Designing a minibinder against a Nocardiaceae DUF3168 protein

The target is a DUF3168 domain-containing protein from Nocardiaceae, and the sequence here may be just one domain of it. The site spans several strands and their neighbouring loops and helices, mixing hydrophobic and charged side chains.

Target sequence: MSEPLDFPDAELVTMALLDDLGWTCTALPDPAEWAKLGTIIAINRVGGGCDDGITDRALMSVVVVDATRPKAWATAAKVRCRILGAARSLAGGFLIDNTREEVGNTQEPDLAGDNRFVESSYWISFRAQ

The starting minibinder, 63 residues long: RRRVGRMSPEVNRFLLRVVAILLGSPGFPSDVGFPEEIWEEAQRASGAELDELLRRVEEYAAR

Backbone model:
Amino acid sequence: MSEPLDFPDAELVTMALLDDLGWTCTALPDPAEWAKLGTIIAINRVGGGCDDGITDRALMSVVVVDATRPKAWATAAKVRCRILGAARSLAGGFLIDNTREEVGNTQEPDLAGDNRFVESSYWISFRAQ
Amino acid sequence: RRRVGRMSPEVNRFLLRVVAILLGSPGFPSDVGFPEEIWEEAQRASGAELDELLRRVEEYAAR
């Protein structure tokens, strides 16, 4: 008798994959802590699912915030390379099946000058394990 | 790292924009503190309300 397998938590796996590139999170802590965080990498599952019962395909939103625009872009570029290179590798103790870019690194029109907010999205998939 | 599960994705994205604006202010955190009133309003806001709060954050950060 084998124990039932489950799909990994895509947010936790993605946090583990990116943890050495900055302060990874699914939500910000209390505002009193914000100035101390350094490079922020926020990760949220915003879509996807398991339509075939075999592969869970998660649409992941990734936002990088840093102290300057150049730093934010540099970190976002490292995030992109790390995610796109993660197919068939382990993160957080779980095997990532595949990765694919949905929306490349981009910034919204700037409301206040030097825009330090870079966002992107990726498909990251897993088998039950 | 931490999963903090209370805020909607929309509010969380707003707060990331707030952090990005504040980090860009030459006075933050020394001369420009966190806008407590705006934080409290954001907990109850959505859509266009959050867009307006973001504009207020920019005005706040410019003072």

All structures and outcomes here are computed, with each verdict resting on a predicted interface and not on an experiment.

Initially, the binder's first helix lies across target residues L28, W34, V65 and F117. Its N-terminal loop reaches target W23 and T24, while its second helix meets target P31 and W34. Each candidate is made from the best design so far, the incumbent, and compared with it. Mutations always refer to the binder.

L15V+F34I ranks worse than the starting design. Binder L15 and F34 both originally rest against target W34. The valine keeps that contact and adds target L28 and P31, but the isoleucine retains only P31. Poorer coverage of the tryptophan may be the cost, although either mutation could be responsible.

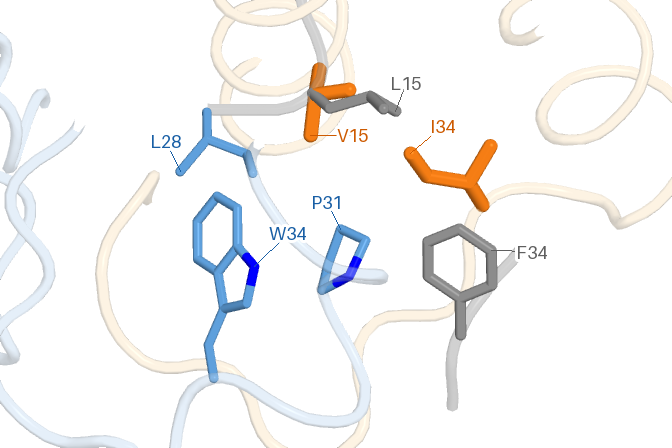
L15V+F34I beside target L28, P31 and W34, with old side chains in gray, new ones in orange and target residues in blue. Here and below, any dashes link polar atoms that lie close in one sampled model; a bond that most other predictions lack is treated as absent in the text.

L16R+L54F gives a large predicted loss. Binder L16, in the first helix, occupies a hydrophobic patch formed by target L28, A42, V63, V65 and F117, whereas binder L54, in the third, only grazes target L111. The candidate cannot be placed reliably, so its contacts are unknown. Burying a charge in that patch is a plausible cause.

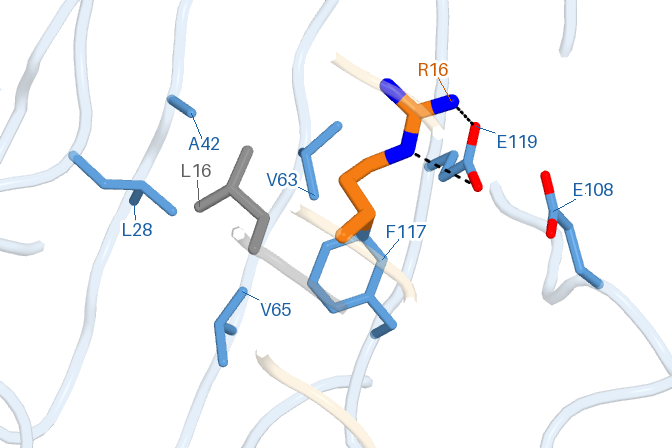
L16R among target L28, A42, V63, V65 and F117.

L16K+I21V is also predicted to be strongly deleterious. Again the binding mode is uncertain. Binder I21 has no consistent target contact in the incumbent, so suspicion falls on the feature shared with the previous candidate, a positive charge replacing the leucine at position 16.

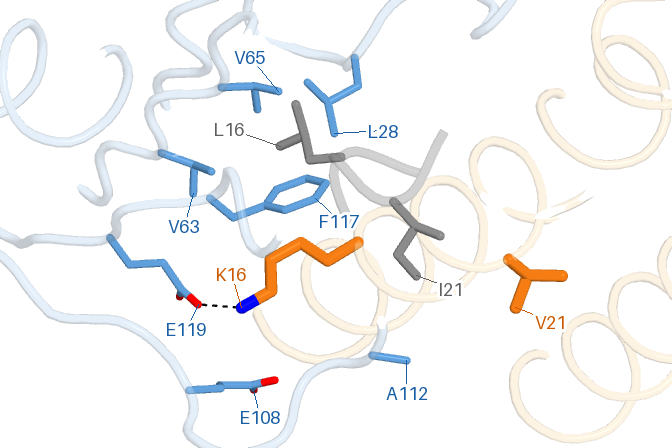
L16K+I21V with target L28, V63, V65, A112 and F117.

With N12M, the modelled interface improves, and this candidate becomes the incumbent. The asparagine, in the first helix, hydrogen bonds to target N44 and the backbone of T26 and L28. Methionine gives up those bonds and lies along target T26, A27 and L28. A flexible nonpolar chain may suit this spot because it fills space without the cost of stripping water from an amide.

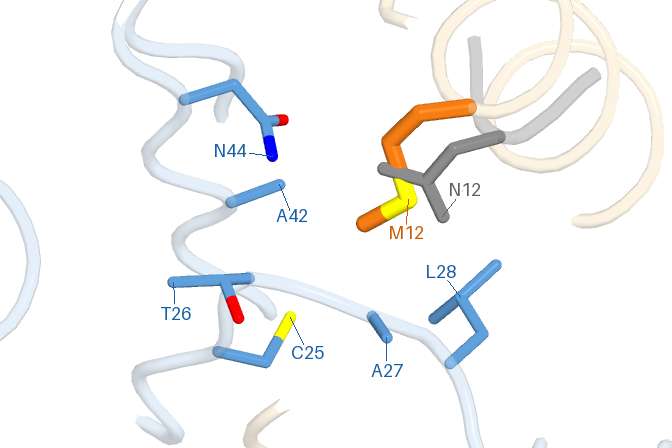
N12M near target T26, A27, L28 and N44.

Predicted binding is reduced by L54P. In the new incumbent, binder L54 leans against target L111, and proline loses that contact. Proline also lacks the backbone amide hydrogen that a helix uses, so it may disturb the third helix.

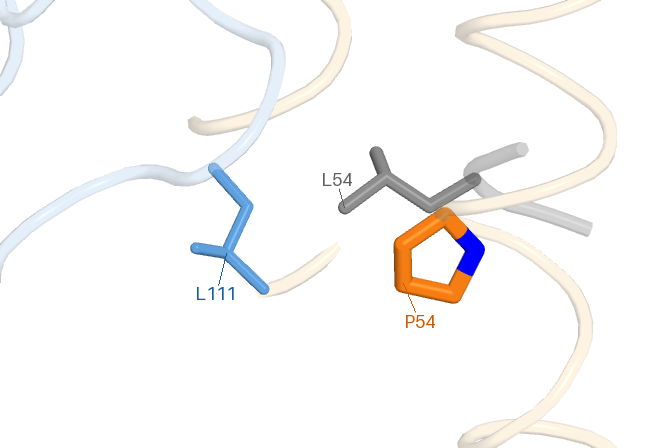
L54P and target L111.

M12L+V19L ranks far worse. Binder M12 covers target T26 to L28, and binder V19 sits against target W34 and V65; with both replaced, no trustworthy arrangement emerges. Both positions stay hydrophobic, which suggests that shape matters: leucine branches where methionine does not, and takes more room than valine.

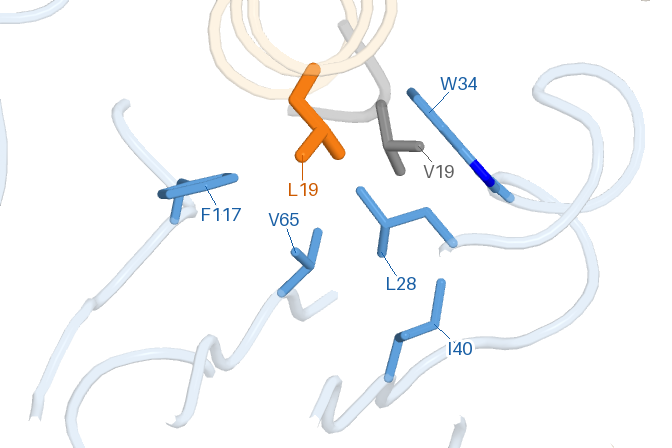
V19L with target L28, W34, I40, V65 and F117.

R3Y+E36R brings a large predicted gain, and both mutations carry forward. In the incumbent, binder R3 touches target W23 and makes backbone hydrogen bonds with T26 and A27. Tyrosine spreads over target W23, A27, L28 and P29, while its backbone pairs with T24 and T26. Binder R1 also pairs with target T24, so the loop runs along the target much like an added strand.

In the binder's second helix, E36 has no regular partner, whereas R36 forms a salt bridge with target D30. Broader aromatic packing and a complementary charge are both reasonable explanations, and this candidate cannot separate them.

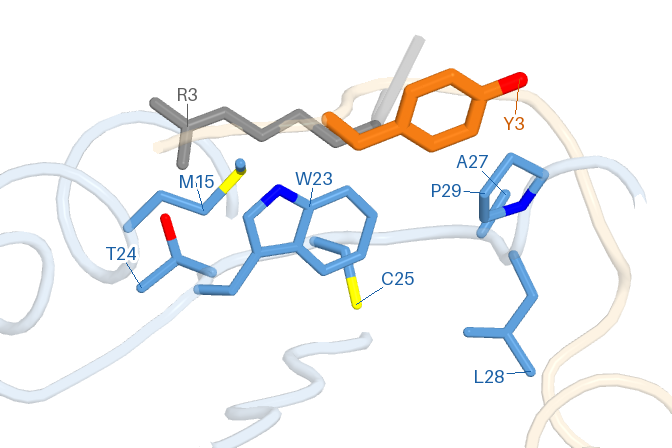
R3Y alongside target W23, T24, A27, L28 and P29.

The modelled interface deteriorates sharply with L23F. The leucine, in the first helix, lies against target R116, but phenylalanine finds no lasting contact and the binder shifts. Binder R1 picks up other contacts, yet both it and Y3 lose their backbone bonds to target T24. The ring apparently fits poorly enough to disturb distant parts of the interface.

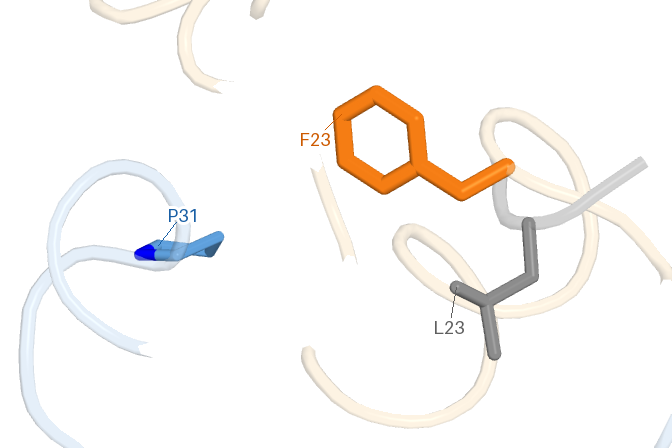
L23F and target P31, with the old binder laid onto the new pose.

For V18I+R36K, the result is a large predicted loss. Lysine preserves the salt bridge to target D30, while isoleucine only brushes target W34, which the valine contacts properly. The binder's N-terminal loop also loses its backbone pairing with target T24, and binder Y3 leaves target W23. The local changes look too modest to explain so large an effect on their own.

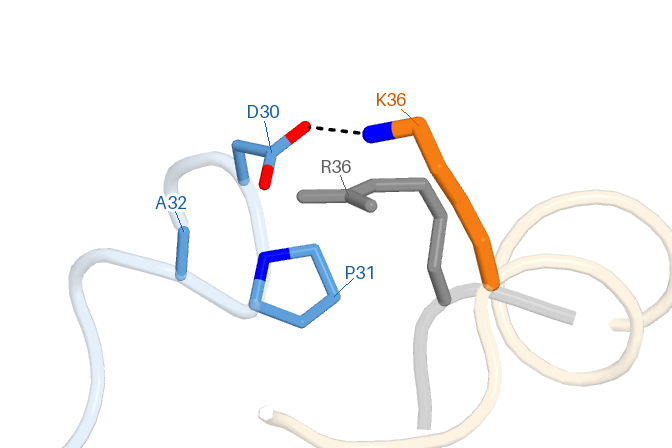
R36K next to target D30, P31 and A32.

L16A+E58R is predicted to be beneficial, and the pair joins the incumbent. Alanine keeps only target F117 from the leucine's hydrophobic patch, though binder M12 now reaches target A42. In the third helix, E58 hardly meets the target, whereas R58 forms a salt bridge with target E108, hydrogen bonds to the backbone of D110 and L111, and rests on L111. That network may drive the gain, with alanine either helping or merely being tolerated.

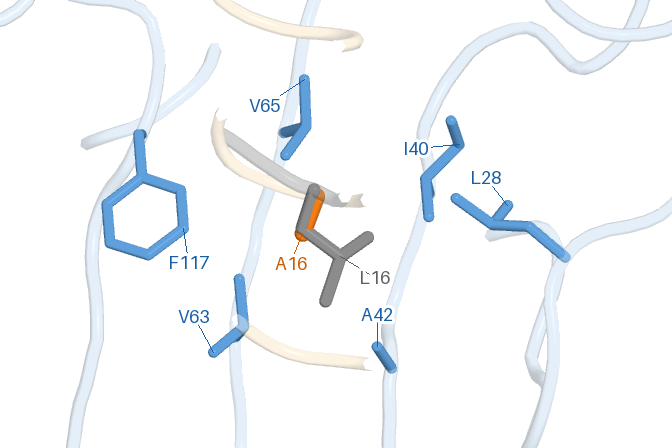
L16A facing target L28, A42, V63, V65 and F117.

Y3T+R58F greatly reduces predicted binding. Threonine just skims target T26, giving up the tyrosine's broad packing and backbone bonds. Phenylalanine cannot reproduce the arginine's polar bonds around target E108 and makes no persistent contact. The binder shifts, plausibly because two separate anchors disappear together.

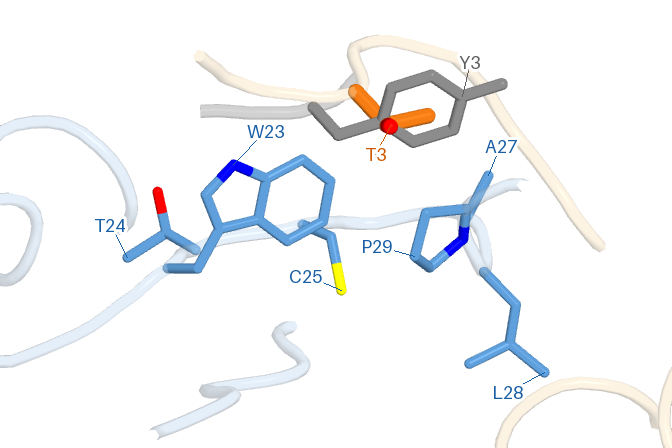
Y3T with target W23, T24, A27, L28 and P29.

R1Y+L23P ranks far below the incumbent. Tyrosine keeps the backbone bond to target T24 and adds contact with W23, but proline nearly loses touch with target R116, and the neighbouring binder L22 comes off target W34. Distortion of the first helix by proline seems the likelier cause, though it is not tested alone.

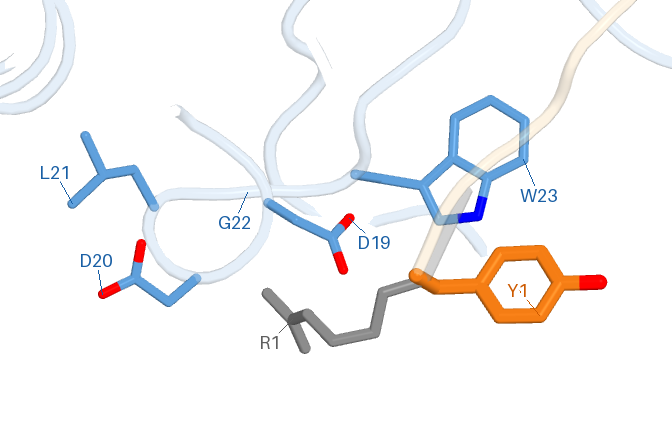
R1Y near target D19, G22 and W23.

R1M+Y3F leaves predicted binding essentially unchanged. Methionine drops the backbone bond to target T24. Phenylalanine stays on target W23 and A27 but lacks the tyrosine's other contacts, including its backbone pairing. The ring may be the most useful part of binder Y3, although the contacts do not explain why these losses cost so little.

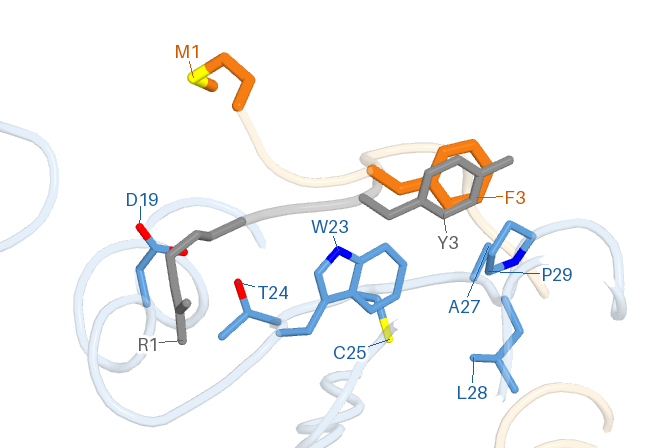
R1M+Y3F beside target D19, W23, T24 and A27.

R1V is predicted to be neutral. The binder's first residue trades its backbone hydrogen bond with target T24 for one with D19. A chain end is often mobile, and neither bond requires an arginine side chain.

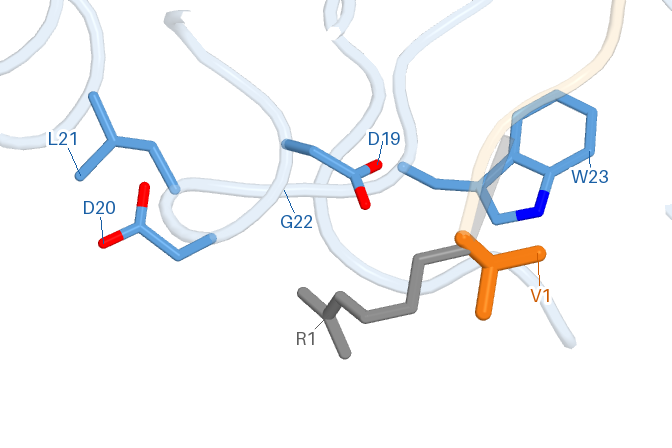
R1V with target D19, G22 and W23.

A20V+P29T produces a predicted loss. Binder A20 sits against target F117 and hydrogen bonds through its backbone to R116; valine touches both of these plus target V65 and L111. Threonine, in the loop after the first helix, loses the proline's contact with target A35. Binder R6 gains salt bridges to target D9 and E11, but binder Y3 loses its backbone pairing. Extra contacts in one place may come at the expense of fit elsewhere.

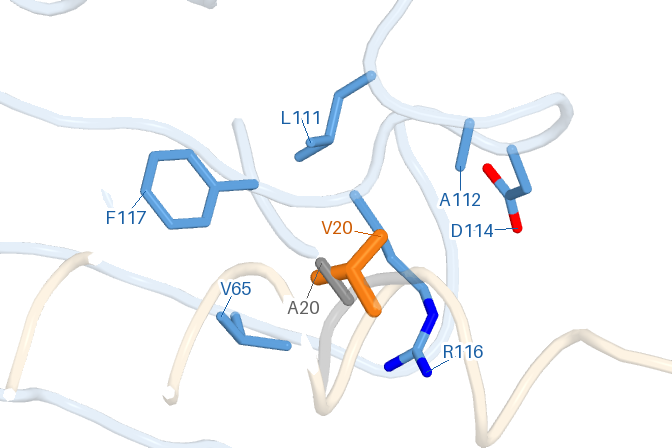
A20V among target V65, L111, R116 and F117.

R1H ranks about level with the incumbent. Histidine contacts and hydrogen bonds to target D19, replacing the backbone link to target T24. This again suggests that the terminus has several comparable ways to settle, and binder R1 stays.

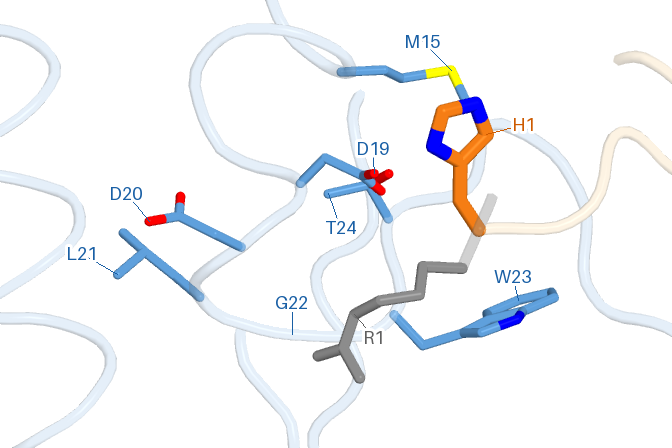
R1H near target D19, W23 and T24.

A20K is predicted to be strongly deleterious. The alanine tucks against target F117, and with lysine there the complex has no dependable geometry. A long, charged chain probably cannot fit this close approach of the first helix, particularly beside the positive target R116.

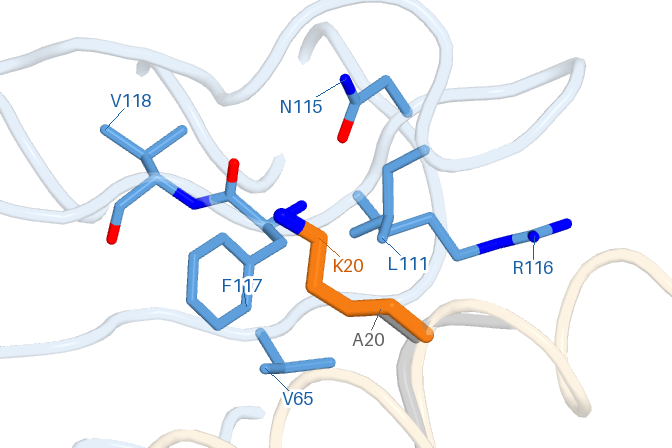
A20K laid onto the earlier design's pose, with target V65, L111, R116 and F117.

With R2M+R13G, there is no clear predicted gain or loss, so neither is kept. Methionine maintains the loop's contact with target M15 and adds D19. Glycine removes the salt bridges from binder R13 to target E108 and E119, but binder R17 picks up E119. That overlap between nearby arginines may cushion the change.

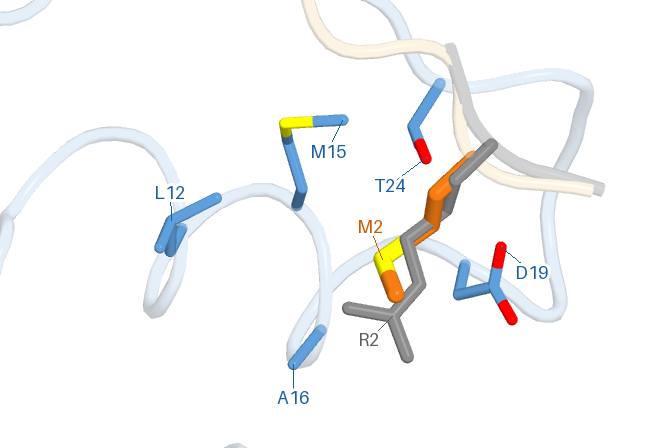
R2M with target L12, M15, A16 and D19.

I21Q+L23F makes the modelled interface much worse. Glutamine gives up the isoleucine's hydrophobic contact with target L111, and binder R58 loses its hydrogen bonds to the backbone of target D110 and L111. Phenylalanine does reach target W34 and R116 this time. Since L23F alone causes a large predicted loss in an earlier incumbent, the glutamine's share is uncertain.

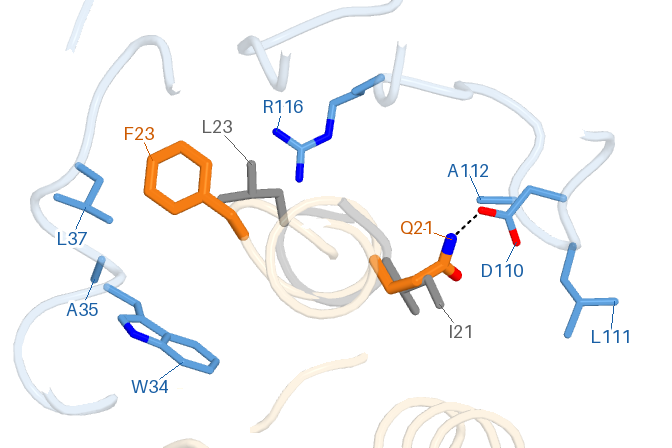
I21Q+L23F with target W34, D110, L111 and R116.

The best design overall carries R3Y+N12M+L16A+E36R+E58R. It ranks far better than the start, and its interface is predicted with confidence.

Final sequence: RRYVGRMSPEVMRFLARVVAILLGSPGFPSDVGFPREIWEEAQRASGAELDELLRRVREYAAR

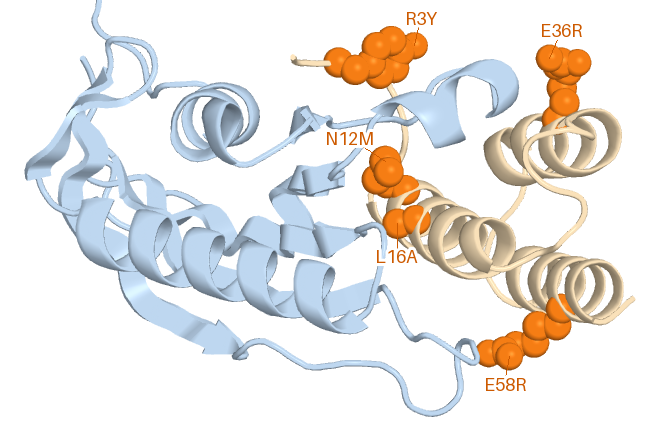
The whole final complex, with the target in pale blue, the binder in pale orange and side chains that differ from the start as orange spheres.

For this target, the predictions favor a closely fitted, largely nonpolar face on the binder's first helix. That means methionine at 12 against target T26 to L28, alanines at 16 and 20 against target F117, valines at 18 and 19 on target W34, isoleucine at 21 on target L111, and leucine at 23 beside target R116. Leucine is also accommodated at binder position 16.

Around that helix, they favor an aromatic residue at binder position 3, over target W23 and A27, and arginines at binder positions 36 and 58, facing target D30 and E108 respectively. These preferences come from paired mutations, so their individual weights are uncertain. Binder position 1 accepts varied side chains, and positions 2 and 13 appear tolerant on thinner evidence.

The predictions argue against positive charge at binder positions 16 and 20, phenylalanine at 23, and proline at the helical positions 23 and 54. Even conservative swaps around target W34 appear in candidates that rank worse, so side chains there seem to need the matching shape as well as hydrophobicity.